# Minibinder design review: an Acidilobus TNase-like protein

The target is a TNase-like domain-containing protein from Acidilobus, and the sequence used may be a single domain of it. The site is a helical surface where exposed hydrophobic side chains are flanked by charged and polar ones.

Target sequence: MKKDREDSPEPPRGVIEVEGLAMNGLLKSFSVEDCGKPKGYQRIVAETIDGRVIKTGCLEPDAARREVMVMNLYLRQWSKFIVRQDSGR

Starting 69-residue minibinder: SSPAERRRIKRDFKLMPETVADKLLAMPGLSDDEAQEIMEALYPKMISLVMAGKASEAKGEKLVDDYLQ

Co-folded model of the target and the binder:
């Protein structure tokens, strides 16, 4: 209750994991689904390249929009990386 | 490298995209697709700030402000 800075709150279950998988090129895709309660909360449903499905805990609506943008960023980096593989890193 | 340094770097790699995304999504007149494109254009600069040890919320907001000036 007393933490004024963002040391935590911890992200909901699975969010760090799906972000890490995306950053390392190990996610095939993700989608968003409604949690049902609280109203407007959503979760990430990610599929790994080896076919496993990971569902995160629920994110408040603004956090969910942010997470979608971040996940798209990470997934699209791998498309750009493949194109630029030989041009010096 | 020390465990504390590694934790700081991991935190900063999360901080920068989240800060930039929050600012872009709060901007009136910017579609989610436009915000996404700007986010992707700024990502190399976010990485540079993290690797230089200069990541912060203020620097993330400045990246957006400079891009849109």
């Amino acid at each position: 209750m007393k933490k004024d800075r963002e040391d935590s709150p911890e992200p909901p279950r699975g969010v760090i994991e799906v972000e890490g998988l995306a950053m390392n090129g190990l996610l095939k895709s993700f989608s968003v689904e409604d949690c049902g309660k609280p109203k407007g909360y959503q979760r990430i449903v990610a599929e790994t390249i080896d076919g496993r499905v990971i569902k995160t805990g629920c994110l408040e609506p603004d956090a969910a929009r942010r997470e979608v943008m971040v996940m798209n960023l990470y997934l699209r980096q791998w498309s750009k990386f493949i194109v630029r593989q030989d041009s010096g890193r | 490298s020390s465990p504390a340094e590694r934790r700081r770097i991991k935190r900063d790699f999360k901080l920068m995209p989240e800060t930039v995304a929050d600012k872009l999504l709060a901007m009136p007149g910017l579609s989610d697709d436009e915000a996404q494109e700007i986010m992707e254009a700024l990502y190399p600069k976010m990485i540079s700030l993290v690797m230089a040890g200069k990541a912060s919320e203020a620097k993330g907001e400045k990246l957006v402000d400079d891009y849109l000036q």

Two binder helices meet this surface. Binder Pro17, Ala21 and Leu25 on helix 1, with Gln36, Met39 and Tyr43 on helix 2, cover target Met69 and Leu73. Around them, binder Lys14, Asp22, Asp32 and Glu40 form salt bridges with target Glu19, Arg66, Arg65 and Arg76, respectively.

All structures and outcomes here are computed predictions, and none has been confirmed by experiment. Each design is compared with the baseline, the best design up to that point.

## 1. E40D

E40D ranks about the same as the starting design, which remains the baseline. On helix 2, binder Glu40 both lies against target Arg76 and pairs with its charge. The shorter aspartate keeps only the salt bridge, while binder Leu24 picks up target Met69. Retaining the charge appears sufficient in this setting.

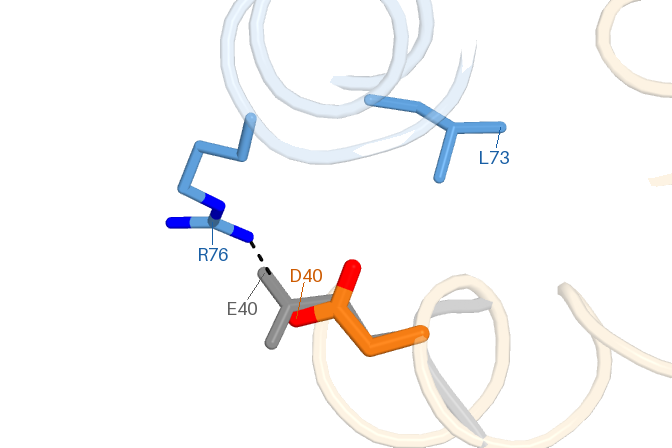
E40D near target Leu73 and Arg76, with the earlier binder laid onto the new pose; old side chains are gray, new ones orange and target residues blue. Each close-up shows one of several predicted models, with close polar atoms joined by dashes; a bond that most other predictions lack is treated as absent in the text.

## 2. Y43F

Y43F ranks far better and becomes the baseline. Without its hydroxyl, this helix 2 ring still packs against target Leu73 and Gln77 and now also reaches Trp78. Elsewhere, binder Phe13 gains a backbone hydrogen bond to target Tyr74, and binder Glu40 gains packing and a hydrogen bond with target Gln77. Burying a hydroxyl costs its interactions with water, so the plain ring probably settles more easily into this largely nonpolar patch.

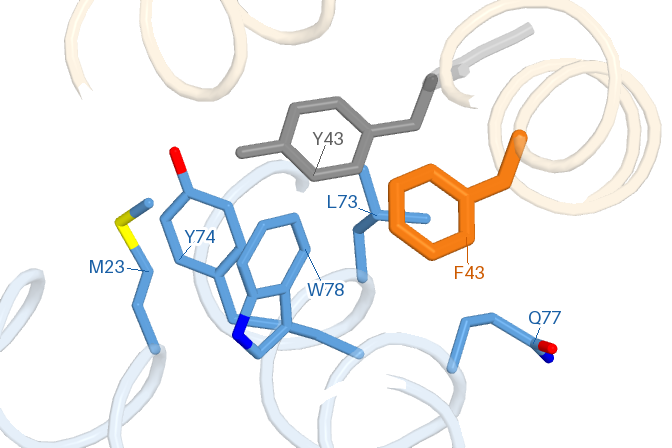
Y43F among target Met23, Leu73, Tyr74, Gln77 and Trp78.

## 3. D22F+D32N

With D22F+D32N the design ranks worse, and the baseline stands. On helix 1, binder Phe22 rests against target Arg66 where aspartate made a salt bridge. On helix 2, binder Asn32 replaces the salt bridge to target Arg65 with a neutral hydrogen bond. Binder Glu40 also stops packing against target Gln77. Removing both acids from this basic patch is the likely cost, although their shares cannot be separated.

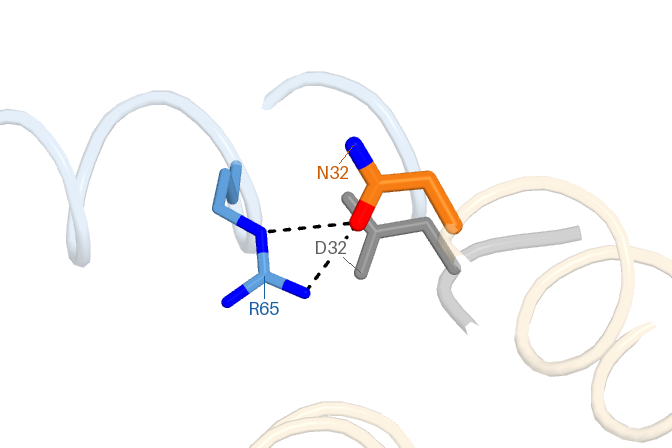
D32N beside target Arg65.

## 4. E18N+L25Q+M51L

E18N+L25Q+M51L ranks worse and is set aside. Binder Leu25 lies across target Arg65, Arg66 and Met69, whereas glutamine turns to target Asp62 and hydrogen bonds to its backbone. Binder Ala21 gains target Arg66, but binder Ala35 loses target Met69.

Binder Asn18 removes a negative charge close to target Glu19 and only grazes Arg66 and Val70, while binder position 51 has no stable contact before or after. The loss of leucine's nonpolar cover is the most plausible cause.

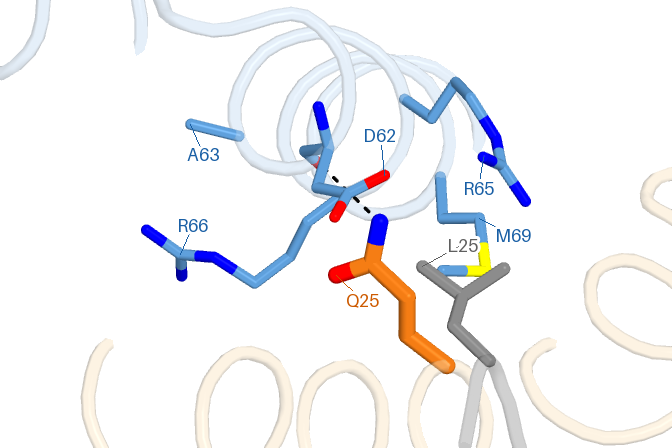
L25Q with target Asp62, Ala63, Arg65, Arg66 and Met69.

## 5. L15Y+E18R

The helix 1 pair L15Y+E18R ranks worse and is not kept. Binder Arg18 turns a like-charge approach to target Glu19 into a salt bridge, but binder Lys14 loses its own bridge to that residue, so one pairing merely replaces another. Binder position 15 makes no lasting contact as leucine or tyrosine. The contacts do not clearly explain the decline.

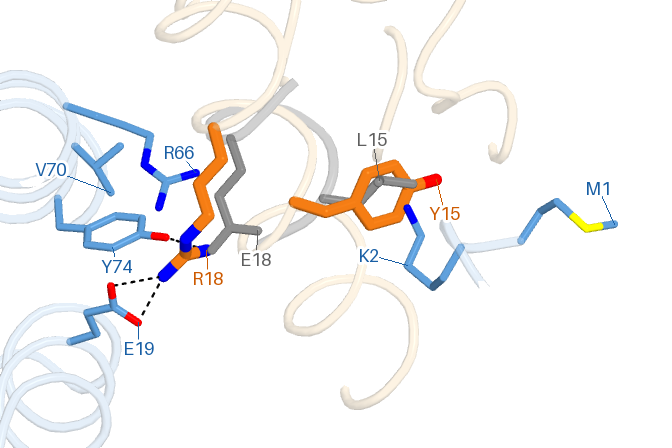
L15Y+E18R with target Met1, Lys2, Glu19, Arg66, Val70 and Tyr74.

## 6. F13Y

F13Y alone ranks worse, so phenylalanine stays. On helix 1, binder Phe13 packs against target Trp78 and makes a backbone hydrogen bond to Tyr74. Tyrosine keeps target Trp78 and adds Ile82, but that bond disappears, as does the one from binder Glu40 to target Gln77. The added hydroxyl may shift the ring and disturb the surrounding fit.

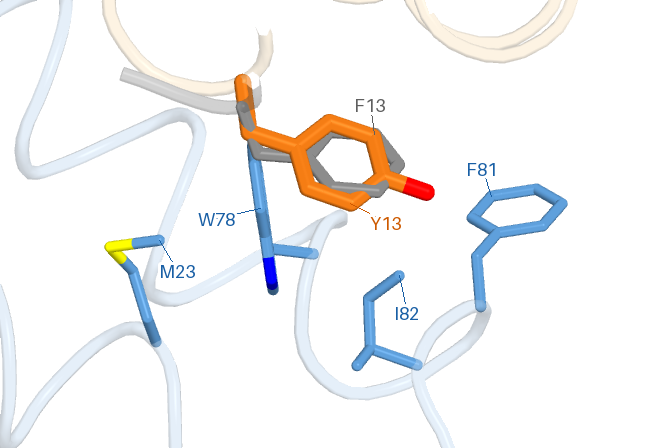
F13Y near target Met23, Trp78, Phe81 and Ile82.

## 7. M39I

M39I leaves the ranking essentially unchanged and is not adopted. Binder Met39, on helix 2, touches target Met69, Val70 and Leu73. The shorter, branched isoleucine gives up Val70 and holds the others, while binder Asp22 gains packing against target Arg66. This central position seems to accept more than one aliphatic shape.

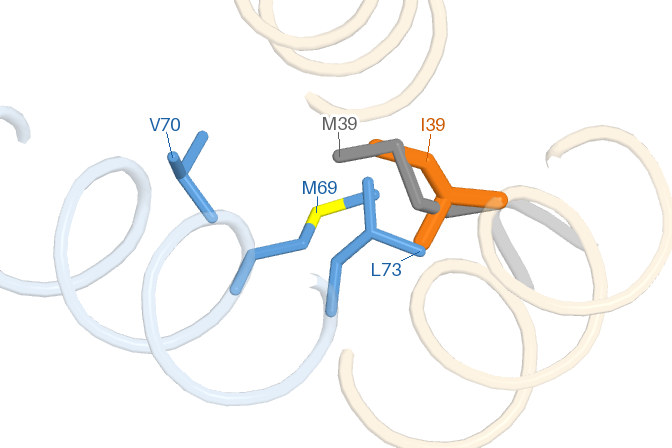
M39I facing target Met69, Val70 and Leu73.

## 8. E18T+A35G+M39L

E18T+A35G+M39L ranks better, and all three mutations enter the baseline. Binder Thr18 packs against target Arg66 and removes the acid that sat near target Glu19. On helix 2, binder Gly35 keeps little of alanine's contact with target Met69, and binder Leu39 covers target Met69 and Leu73 but not Val70. Since helix 2 sheds contacts, relief of charge repulsion by threonine is a reasonable explanation, though no design isolates it.

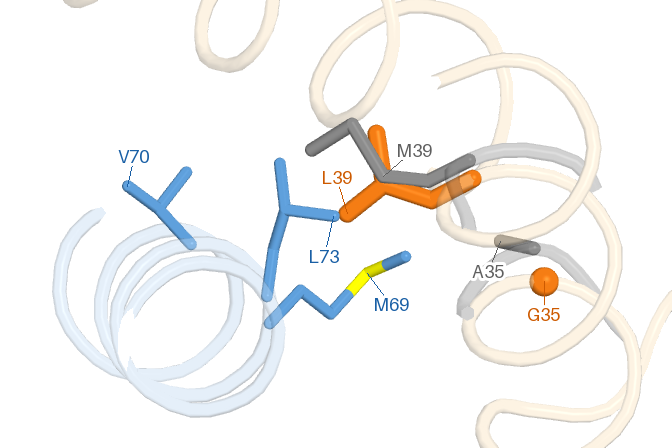
A35G+M39L beside target Met69, Val70 and Leu73.

## 9. L15F+D32V+Q36N

The design carrying L15F+D32V+Q36N ranks far worse and is dropped. Binder Val32 packs against target Arg65 and Val68 but cannot form the salt bridge. Binder Asn36, shorter than glutamine, still touches target Met69 and hydrogen bonds to Asn72, yet loses the bond to the Met69 backbone. Binder Phe15 finds no steady partner.

Binder Phe13 also loses its backbone bond to target Tyr74. New contacts from binder Ser1, Arg6 and Ile9 to target Gln85, Asp86 and Trp78, respectively, do not compensate. The missing Arg65 salt bridge is a plausible contributor, as in design 3.

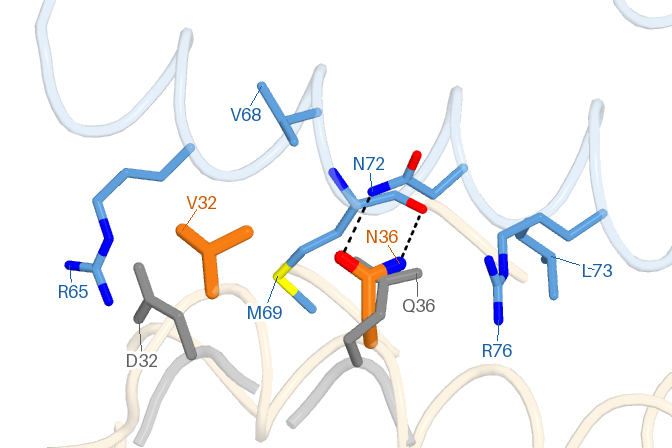
D32V+Q36N with target Arg65, Val68, Met69, Asn72, Leu73 and Arg76.

## 10. L25N+Q36W+E40Y

L25N+Q36W+E40Y ranks far worse, leaving the baseline in place. The binder cannot be placed reliably, so its new contacts are unknown. The mutations remove binder Leu25's nonpolar cover, binder Gln36's hydrogen bonds to target Met69 and Asn72, and binder Glu40's polar links to target Arg76 and Gln77. The bulky rings may also crowd helix 2 against the target, but no one mutation can be blamed.

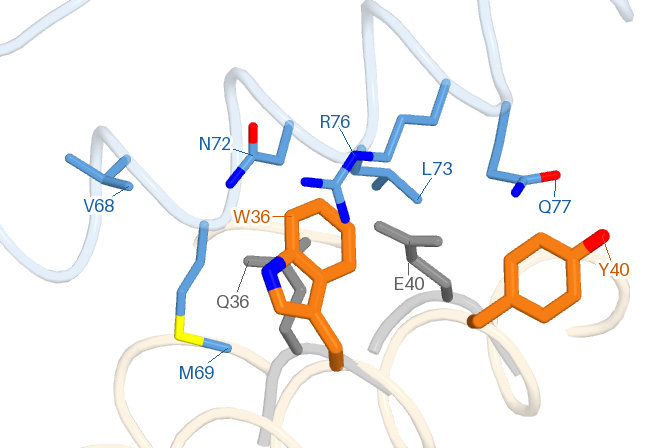
Q36W+E40Y laid onto the baseline's pose, with target Val68, Met69, Asn72, Leu73, Arg76 and Gln77.

## 11. L25Y+F43I

With L25Y+F43I the ranking is far worse, and neither mutation is kept. No dependable pose emerges. In the baseline, binder Leu25 covers target Arg65, Arg66 and Met69 at one end of the site, while binder Phe43 meets target Leu73, Gln77 and Trp78 toward the other. Tyrosine may be too bulky for the first position, or isoleucine may lack the reach and flat face suited to the second.

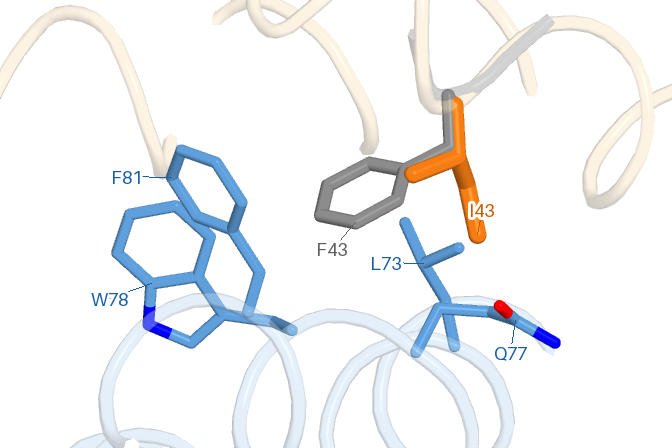
F43I laid onto the baseline's pose, with target Leu73, Gln77, Trp78 and Phe81.

## 12. P17A+I47L

P17A+I47L ranks better and is carried forward. Binder Ala17 only brushes target Val70 and Leu73, where proline packed against Leu73. On helix 2, binder Leu47 meets target Phe81 as isoleucine did.

The gains lie earlier in helix 1: binder Ile9 reaches target Trp78, and binder Lys10 packs against target Met23 and hydrogen bonds to Asn24. Binder Phe13 loses its backbone bond to target Tyr74, and binder Glu40 leaves target Leu73. Proline cannot donate a helical backbone hydrogen bond, so alanine may let helix 1 lie more favorably, although Leu47 could also contribute.

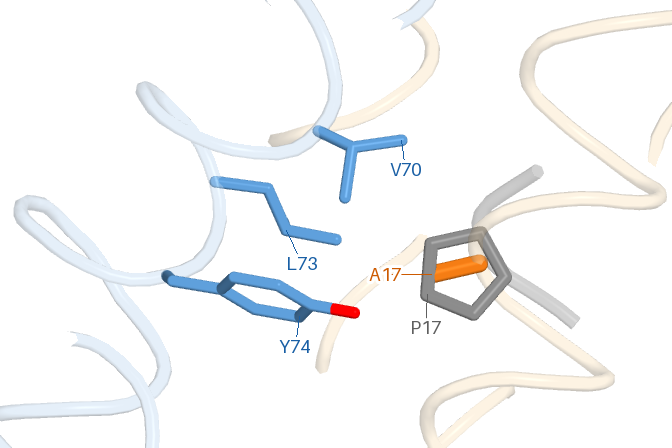
P17A near target Val70, Leu73 and Tyr74.

## 13. F13Y+Q36E

F13Y+Q36E ranks far worse, and the baseline holds. Binder Tyr13 retains the ring's packing against target Leu73, Tyr74 and Trp78. Binder Glu36 keeps the hydrogen bond to target Asn72 and gains a salt bridge to Arg76, but its carboxylate cannot donate to the Met69 backbone.

Binder Lys14 gains target Met23, while binder Leu24 leaves target Met69 and binder Glu40 stops packing against target Arg76 and Gln77. The neighboring acids may compete for one arginine. F13Y ranks worse alone in design 6, so it may share the cost.

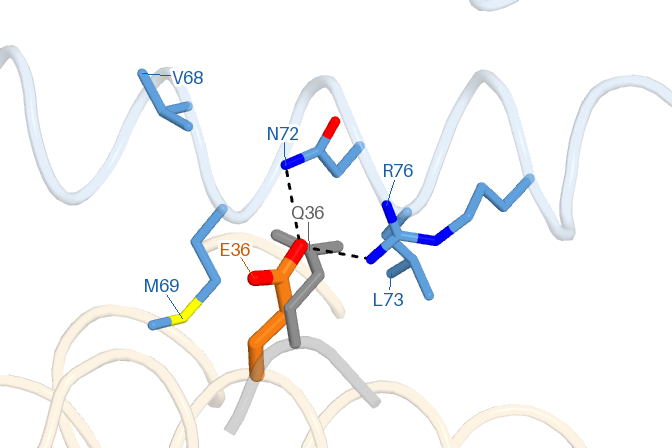
Q36E with target Val68, Met69, Asn72, Leu73 and Arg76.

## 14. K14F+Q36S+M51F

K14F+Q36S+M51F ranks about level with the baseline and is not adopted. Binder Phe14 trades the salt bridge with target Glu19 for packing against Glu19, Met23 and Tyr74, and binder Phe51 makes fuller contact with target Phe81 than methionine did. The small binder Ser36 loses glutamine's hydrogen bonds and only skims target Met69 and Arg76. Binder Ile9, Lys10 and Leu24 lose packing against target Trp78, Met23 and Met69, respectively. The added aromatic contacts may offset these losses.

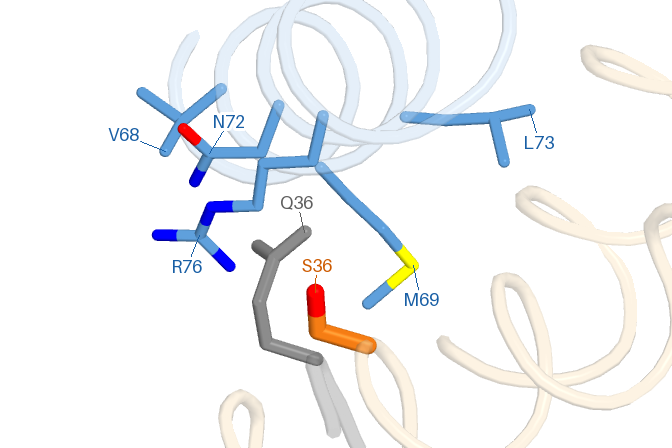
Q36S with target Val68, Met69, Asn72, Leu73 and Arg76.

## 15. K10R

K10R makes no appreciable difference to the ranking, so lysine stays. Either side chain at this helix 1 position packs against target Met23 and Trp78 and hydrogen bonds to Asn24. Both offer a long aliphatic stem ending in a donor, which probably explains the tie.

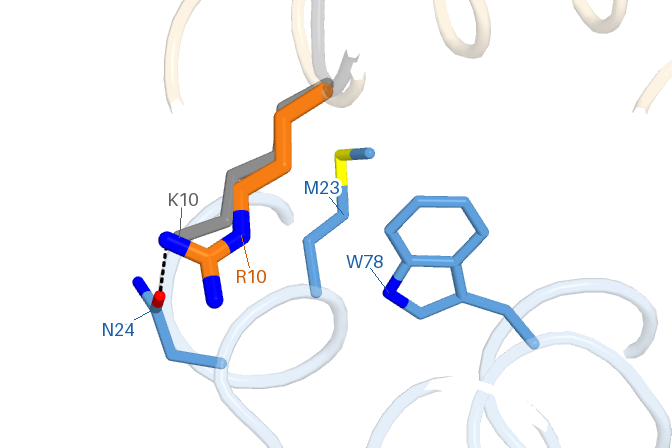
K10R beside target Met23, Asn24 and Trp78.

## 16. F13W+K14I+L47I

F13W+K14I+L47I ranks far worse and is discarded. Binder Trp13 keeps target Leu73, Tyr74 and Trp78 and adds a hydrogen bond to Tyr74, while binder Ile47 touches target Trp78 as well as Phe81. However, binder Ile14 loses the salt bridge to target Glu19 with nothing in its place. Binder Ile9 and Lys10 both leave target Trp78, and Lys10 loses its bond to target Asn24. The larger ring may displace this part of helix 1, though the mutations' effects cannot be separated.

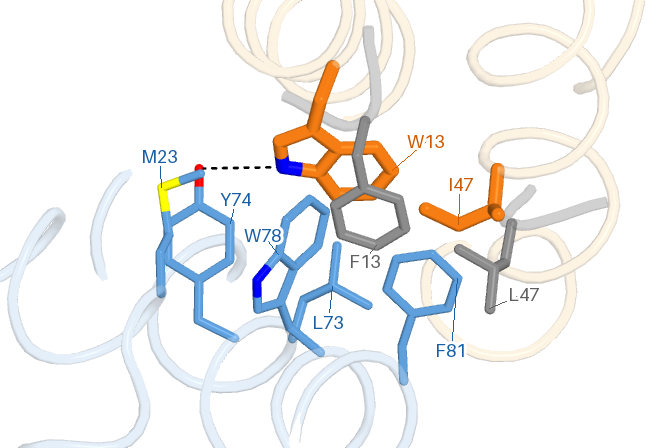
F13W+L47I with target Met23, Leu73, Tyr74, Trp78 and Phe81.

## The resulting design

Design 12 is the best overall. It carries P17A+E18T+A35G+M39L+Y43F+I47L, ranks far better than the start, and has a confidently predicted interface.

Final sequence: SSPAERRRIKRDFKLMATTVADKLLAMPGLSDDEGQEILEALFPKMLSLVMAGKASEAKGEKLVDDYLQ

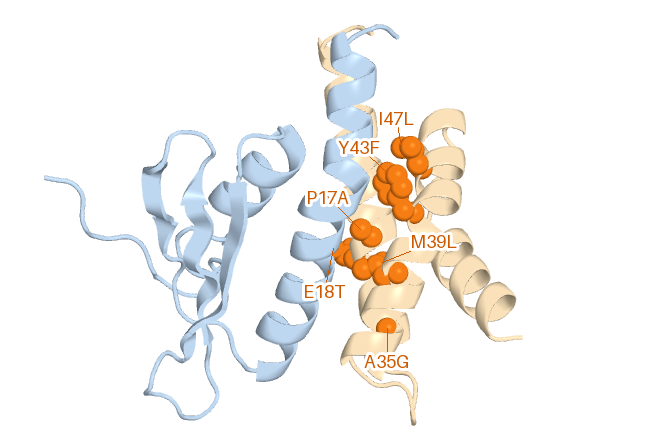
The whole final complex, with the target pale blue, the binder pale orange and side chains that differ from the start as orange spheres.

## What this target wants

The predictions favor closely fitted nonpolar cover along target Met69, Leu73, Trp78 and Phe81. Binder Leu24, Leu25, Leu39 and Met46 serve the Met69 and Leu73 stretch, while binder Ile9, Phe13, Phe43 and Leu47 meet the aromatic end. The clearest evidence is for phenylalanine over tyrosine at binder positions 13 and 43, each tested alone. Position 39 accepts methionine, isoleucine or leucine.

Around that core, the favored binder has acids at positions 22, 32 and 40, facing target Arg66, Arg65 and Arg76, and lysine or arginine at position 10, facing target Asn24. Binder Lys14 pairs with target Glu19, and binder Gln36 hydrogen bonds to target Met69 and Asn72, although K14F and Q36S are tolerated together with M51F. Binder Ala17 and Thr18 are favored, but only as parts of combinations.

The predictions argue against tyrosine at binder positions 13 and 43. With less certainty, because these mutations come in groups, they also disfavor tryptophan at 13, isoleucine at 43, polar or bulky replacements for Leu25, asparagine, glutamate or tryptophan at 36, and removing the acids that face the target's arginines.